Client: Which surface of the target does this nanobody cover?

Consultant: A mostly helical patch, mixing hydrophobic and charged side chains, on a HEPN domain-containing protein from the TACK group. The structures and every change in binding are predictions, not measurements.

Client: Here is the target: MDLLKRRALSFLEAAKFSLQKGFYDLAAFNAEQAAQIYLKATLLELIGDYPRTYSLIHLLSELKRVDEKLVDGFIRENKRGLHNLEDAYLTSRYFYKSFDREDGEYLIDLAERVISLCEKLRHSMGKI

And the starting nanobody: EVQLVESGGGLVQAGGSLRLSCVASGITSDFFFMAWYRQPPGNERDWVATILNKVIDYADSVKGRFTVSRDNAKNTLYLQMNSLEPEDTATYYCWDATRQIWGQGTLVTVSS

Co-folded model of the target and the binder:
């Protein structure tokens, strides 16, 4: 497992720990970091590069070159959630949103689904 | 040393079912990030399913027929295989993505 993917999974564990402690904004932030870093690691592996952006939808859109229909479907089904996950990254800069327990649970689940999508795309390219 | 041991393979008629087990030995495992792969005779390993915490995903060829589950109390990951077809004939491996450990495999043969 490469360093970036390991780092992303560490953020996912931190998100779960934060949720357990009632630190819901931190749980959402760590979930966003897990998704963002895993997307970047996957793009680096499959495409050779990734855009310098915090936009999860932009990062996901770059994976359309692997499987456009699967990625479009994922973005369409989760667009509102992906925007909410992106907002968790921006919260510390703008303080315009706070998250409750239900938000934290949903956003951790969404981050896990983003990672699972990355794995499915990797497998479609013959990666182990 | 941590090892993964698959079992439950064998010969089964088309349309039948098998349940594969993957037991972690050496330490207690939470099976946080695991996968099932299969290697048909004379071919490369193919991905079958991934479990990441609570999120489970399947290859299109097995979706609806195969089910992944785990029992952490028994330190075991399962692959329930239903409606088996001759094309499912392969050696099945479990994979721990976190530790990057393969099991030794269990052979499943599906006859016509």
């Amino acid at each position: 497992m490469d360093l970036l993917k390991r780092r992303a999974l560490s953020f996912l564990e931190a998100a779960k720990f934060s949720l357990q402690k009632g630190f819901y904004d931190l749980a959402a932030f760590n979930a966003e970091q897990a998704a963002q870093i895993y997307l970047k690691a996957t793009l680096l592996e499959l495409i050779g590069d990734y855009p310098r952006t915090y936009s999860l939808i932009h990062l996901l859109s770059e994976l359309k070159r692997v499987d456009e229909k699967l990625v479009d479907g994922f973005i369409r089904e989760n667009k509102r959630g992906l925007h909410n996950l992106e907002d968790a990254y921006l919260t510390s800069r703008y303080f315009y949103k706070s998250f409750d327990r239900e938000d934290g649970e949903y956003l951790i689940d969404l981050a896990e689904r983003v990672i699972s999508l990355c794995e499915k795309l990797r497998h479609s390219m013959g990666k182990i | 040393e941590v090892q993964l041991v698959e079992s439950g393979g064998g010969l089964v008629q088309a349309g039948g079912s098998l349940r594969l087990s993957c037991v972690a030995s050496g330490i207690t495992s939470d099976f946080f990030f695991m996968a099932w792969y299969r290697q048909p005779p004379g071919n490369e390993r193919d991905w079958v399913a991934t479990i990441l915490n609570k999120v489970i995903d399947y290859a299109d060829s097995v979706k609806g027929r195969f089910t992944v589950s785990r029992d952490n109390a028994k330190n075991t990951l399962y692959l329930q295989m239903n409606s088996l077809e001759p094309e499912d004939t392969a050696t099945y491996y479990c994979w721990d993505a976190t530790r990057q450990i393969w099991g030794q495999g269990t052979l499943v043969t599906v006859s016509s």

Numbering is sequential along each chain, without an antibody scheme. What does the swap Lys54Arg do in the binder's CDR2?

Consultant: Lys54 has no steady target contact. The variant probably scores below the starting design, which remains the reference, our best so far. It has no reliable pose, so the cause is unclear.

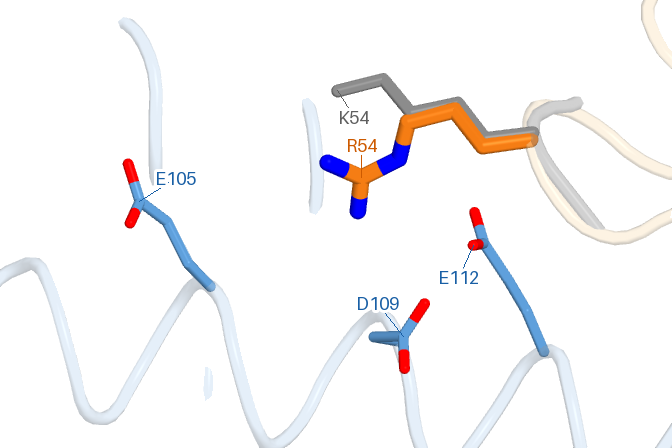
Lys54Arg near target Glu105, Asp109 and Glu112, with the old side chain gray, the new orange and target residues blue. Only one of the repeated predictions is pictured each time, with dashes for its possible hydrogen bonds; only those that persist from model to model count as bonds in the text.

Client: And Gln100Trp, in CDR3?

Consultant: Gln100 rests against target Met1 and hydrogen-bonds to its backbone. Tryptophan gives a poorer predicted binder. Its placement is uncertain, but the bulky ring may be unable to reproduce that bond.

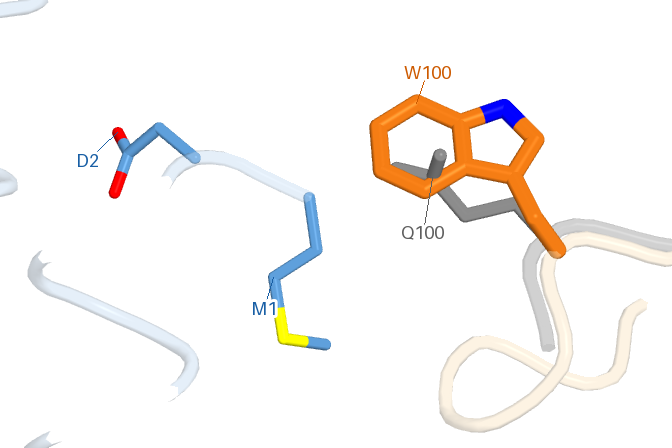
Gln100Trp laid onto the reference pose, near target Met1 and Asp2.

Client: What about Asn53Lys, in CDR2?

Consultant: Asn53 touches and hydrogen-bonds to target Glu112. The swap is computed to be unfavorable. No dependable pose emerges, though nearby target Lys16 might repel the added positive charge.

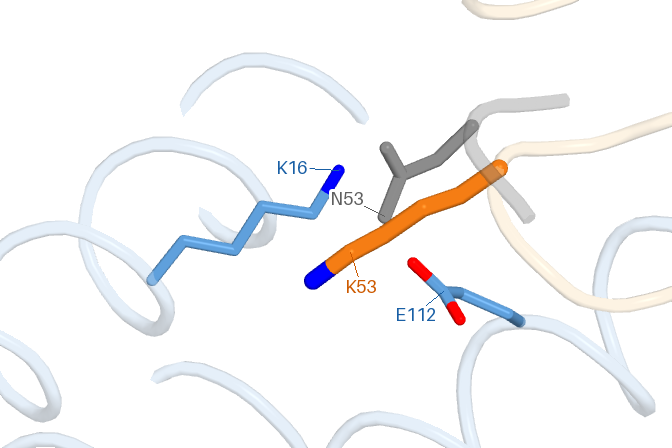
Asn53Lys beside target Lys16 and Glu112.

Client: How does Ala97Lys fare in CDR3?

Consultant: Ala97 only grazes target Met1. This variant scores far above the reference and replaces it. Lys97 forms a salt bridge with target Glu119, which likely outweighs the like charge of target Arg122 nearby. Binder Leu52 also gains contact with target Leu12.

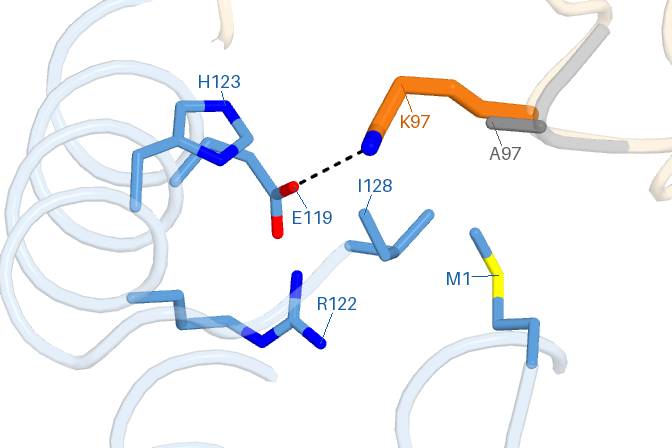
Ala97Lys with target Met1, Glu119 and Arg122.

Client: With Lys97 carried forward, what does Asn53Gly do?

Consultant: Here Asn53 hydrogen-bonds to both target Lys16 and Glu112. Glycine scores about level, so the reference stands. It hardly reaches either residue, suggesting those exposed bonds add little over bonds to water.

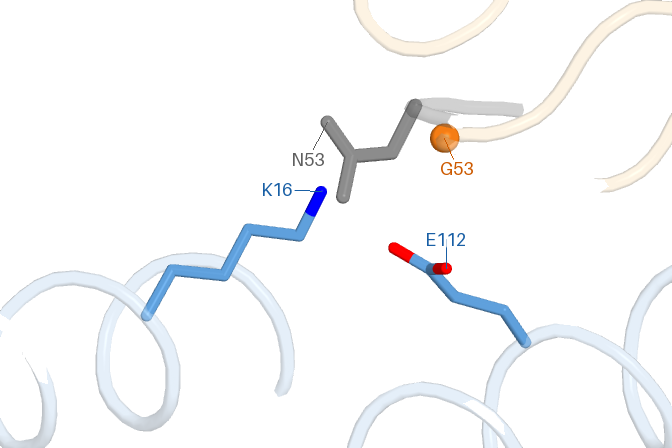
Asn53Gly beside target Lys16 and Glu112.

Client: And Asn53Gly together with Trp95Phe?

Consultant: Asn53 has those same bonds, while Trp95 in CDR3 just brushes target Ile128. The pair makes a better predicted binder and becomes the reference. Both new residues touch the target only faintly, so contacts don't explain the gain. Since glycine alone is neutral, Phe95 seems to matter, by itself or in combination.

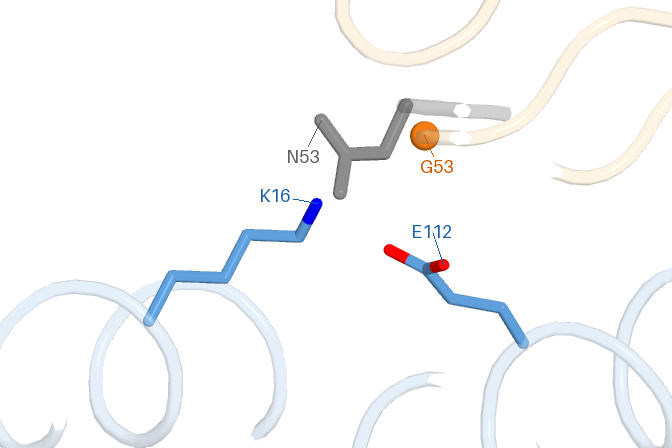
Asn53Gly, from the paired swap, near target Lys16 and Glu112.

Client: What happens with Gln100Glu?

Consultant: Gln100 still holds the backbone of target Met1. Predicted binding is essentially unchanged, and glutamine stays. Glutamate keeps both the contact and the hydrogen bond, so a similarly shaped polar side chain appears sufficient.

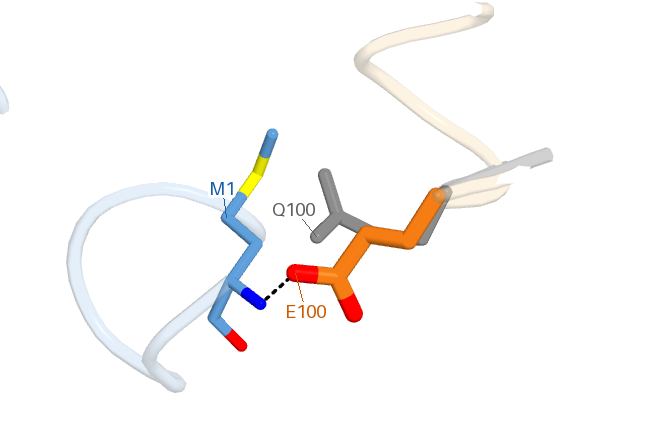
Gln100Glu beside target Met1.

Client: And Gln100Phe?

Consultant: Starting from that same glutamine bond to target Met1, the swap is computed to be strongly unfavorable. Phenylalanine still lies against Met1, but its ring cannot supply the hydrogen bond, a likely cost. Binder Phe32 also loses contact with target Glu13.

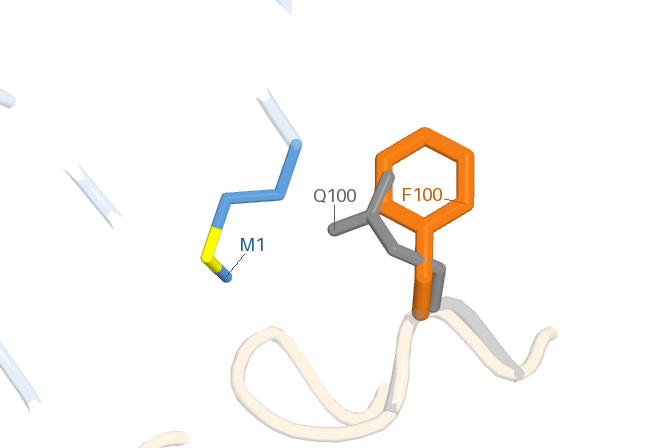
Gln100Phe beside target Met1.

Client: What does the round with Thr98Ile show?

Consultant: Thr98, in CDR3, skims target Met1, Arg6, Leu9 and Glu13. Isoleucine scores about the same and isn't kept. It too stays marginal, perhaps explaining the tolerance. Elsewhere, binder Asp57 gains a salt bridge to target Lys120 and the backbone of binder Lys54 bonds to target Glu112, while binder Phe32 leaves target Glu13.

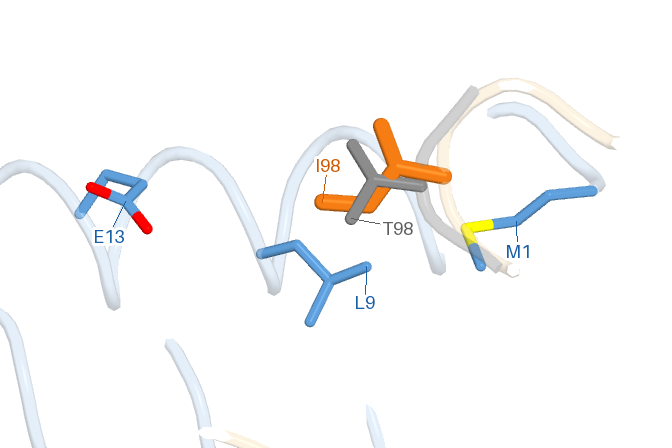
Thr98Ile near target Met1, Leu9 and Glu13.

Client: How about Lys54Ala with Asp57His, both in CDR2?

Consultant: In the reference, Lys54 lightly touches target Asp109 and Glu112, and Asp57 grazes target Ser116. The pair scores far below it, with no trustworthy pose. Losing charges that complement the target could matter, but neither swap can be singled out.

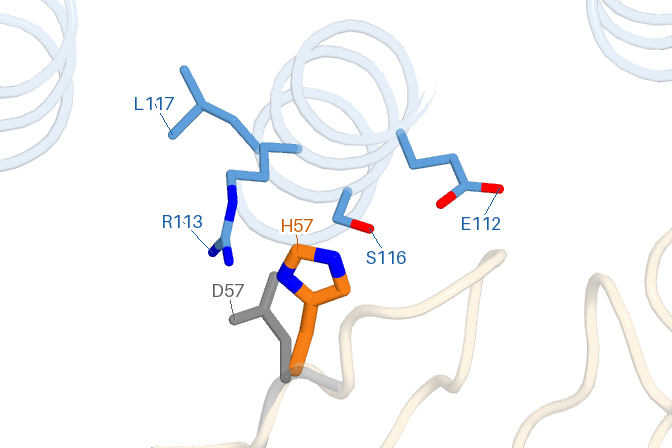
Asp57His laid onto the reference pose, near target Arg113, Ser116 and Leu117.

Client: What about Phe33Trp, in CDR1?

Consultant: Phe33 sits against target Leu9 and Glu119. Tryptophan yields a much poorer predicted binder. It keeps those contacts and reaches target Met1 and Tyr38, while binder Phe32 loses target Glu13. The larger ring may disturb the fit despite touching more.

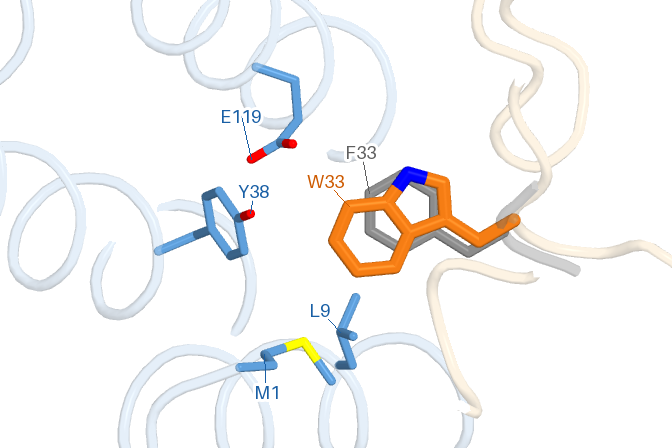
Phe33Trp among target Met1, Leu9, Tyr38 and Glu119.

Client: And Gly53Lys?

Consultant: Gly53 scarcely meets target Lys16 and Glu112. The variant scores far below the reference. Lysine presses against both, bringing its positive charge close to Lys16. Repulsion would fit both rounds with lysine here.

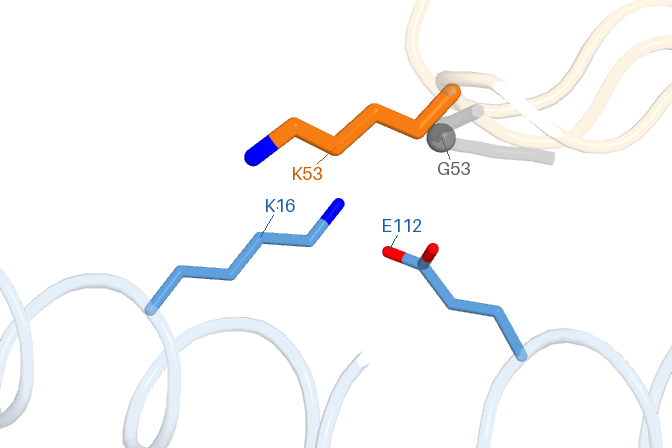
Gly53Lys beside target Lys16 and Glu112.

Client: What does Phe32Tyr do in CDR1?

Consultant: Phe32 lies against target Leu12, Glu13 and Lys16. The swap is computed to be favorable and joins the reference. Tyrosine keeps Leu12 and Lys16, gives up Glu13, and hydrogen-bonds to target Glu112. Its hydroxyl probably adds a polar anchor while the ring preserves hydrophobic packing.

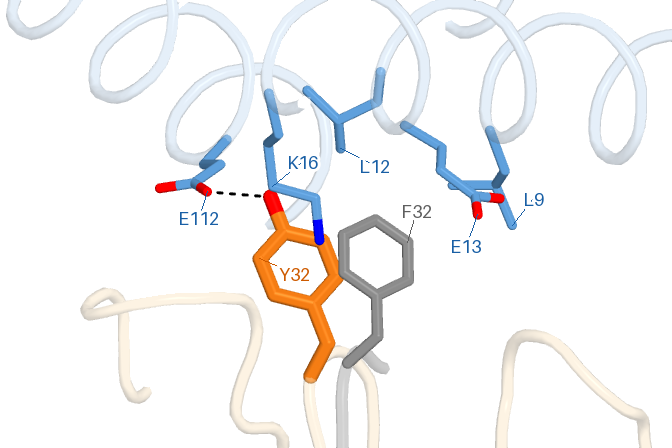
Phe32Tyr among target Leu12, Glu13, Lys16 and Glu112.

Client: And Tyr32Phe combined with Leu52Phe?

Consultant: Tyr32 has that hydrogen bond, and Leu52 in CDR2 nestles against target Glu112 and Ile115. The result is a far poorer predicted binder. Phe32 loses the bond, while Phe52 additionally reaches target Leu9 and Leu12, and other contacts form elsewhere. Undoing the tyrosine likely costs something; Phe52 may add crowding, but isn't tested alone.

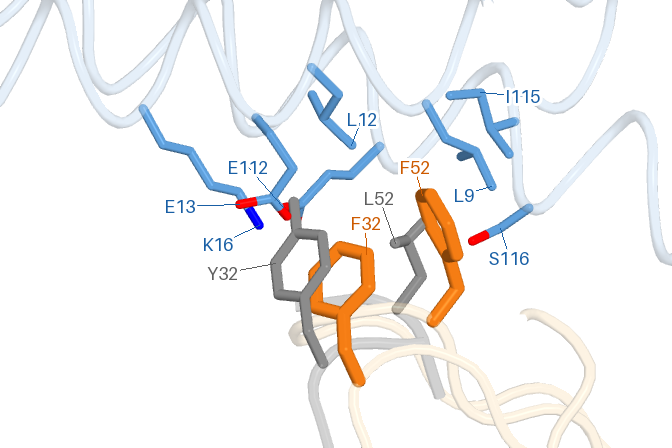
Leu52Phe and Tyr32Phe with target Leu9, Leu12, Lys16, Glu112 and Ile115.

Client: How does Phe33Trp fare with Tyr32 in place?

Consultant: Phe33 again contacts target Leu9 and Glu119. The variant scores below the reference. Tryptophan once more extends to target Met1 and Tyr38, and now binder Val55 loses target Ser116. Both backgrounds suggest that the extra bulk unsettles other contacts.

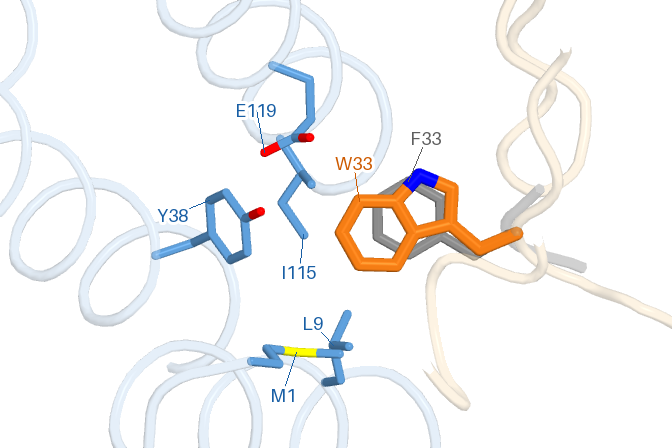
Phe33Trp among target Met1, Leu9, Tyr38, Ile115 and Glu119.

Client: What about Thr28Asn with Gln100Glu?

Consultant: Thr28 in CDR1 has no lasting target contact, and Gln100 bonds to target Met1. The pair roughly ties with the reference and isn't adopted. Asn28 finds no steady partner, while Glu100 keeps the bond and adds a salt bridge to target Arg6. That bridge may only repay the cost of drawing charges away from water.

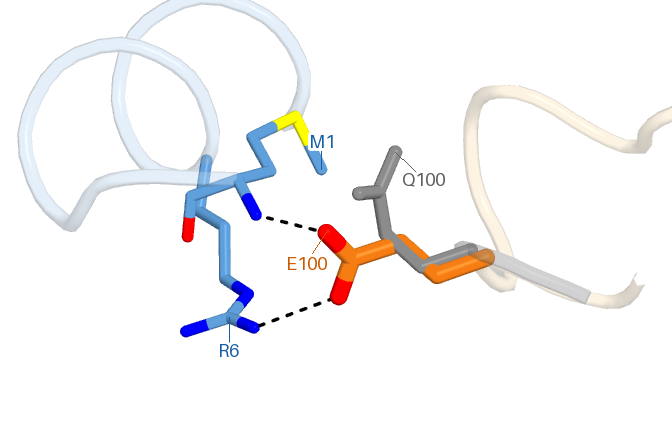
Gln100Glu with target Met1 and Arg6.

Client: And Leu52Arg?

Consultant: Leu52 rests on target Glu112 and Ile115. Arginine is computed to be highly unfavorable, and the complex has no convincing pose. A long, charged side chain plausibly fits badly against Ile115, even with a glutamate nearby.

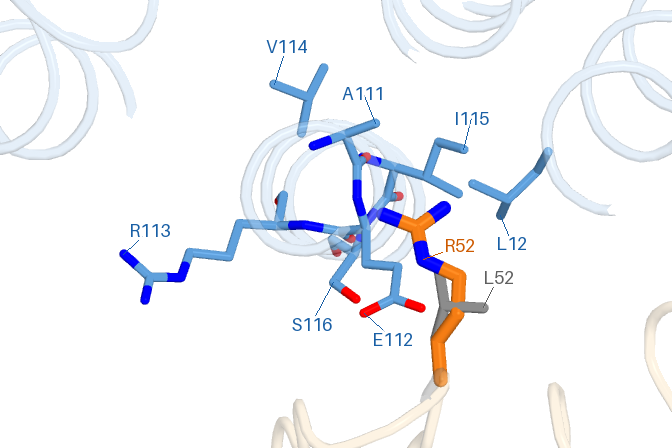
Leu52Arg laid onto the reference pose, near target Leu12, Glu112 and Ile115.

Client: Which design comes out best overall?

Consultant: The one carrying Phe32Tyr, Asn53Gly, Trp95Phe and Ala97Lys. It scores far above the start, with a confidently predicted interface. Its sequence is: EVQLVESGGGLVQAGGSLRLSCVASGITSDFYFMAWYRQPPGNERDWVATILGKVIDYADSVKGRFTVSRDNAKNTLYLQMNSLEPEDTATYYCFDKTRQIWGQGTLVTVSS

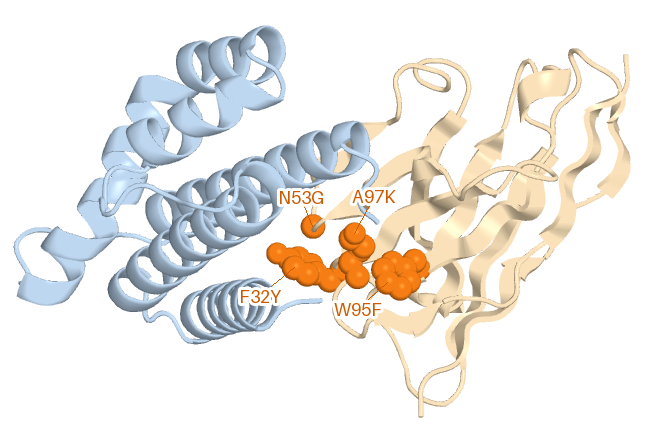
The final complex, with the target pale blue, the binder pale orange and side chains that differ from the start as orange spheres.

Client: So what does this target want from a binder?

Consultant: The predictions favor partners for its glutamates: binder Lys97 pairing with target Glu119, and binder Tyr32 bonding to target Glu112 while covering Leu12. They favor retaining hydrophobic binder Phe33 against target Leu9 and binder Leu52 against target Ile115, with glutamine or glutamate at binder position 100 for the target's Met1 backbone. Binder Gly53 and Phe95 are favored together, for unclear reasons. Framework Tyr37, Trp47 and Trp102 cover the target's Lys120, His123 and Ile128 region, though no round varies them.

On the binder, the predictions argue against lysine at 53, arginine at 52, tryptophan at 33, and phenylalanine or tryptophan at 100. Matching size and chemistry appears to matter more here than simply touching more of the target.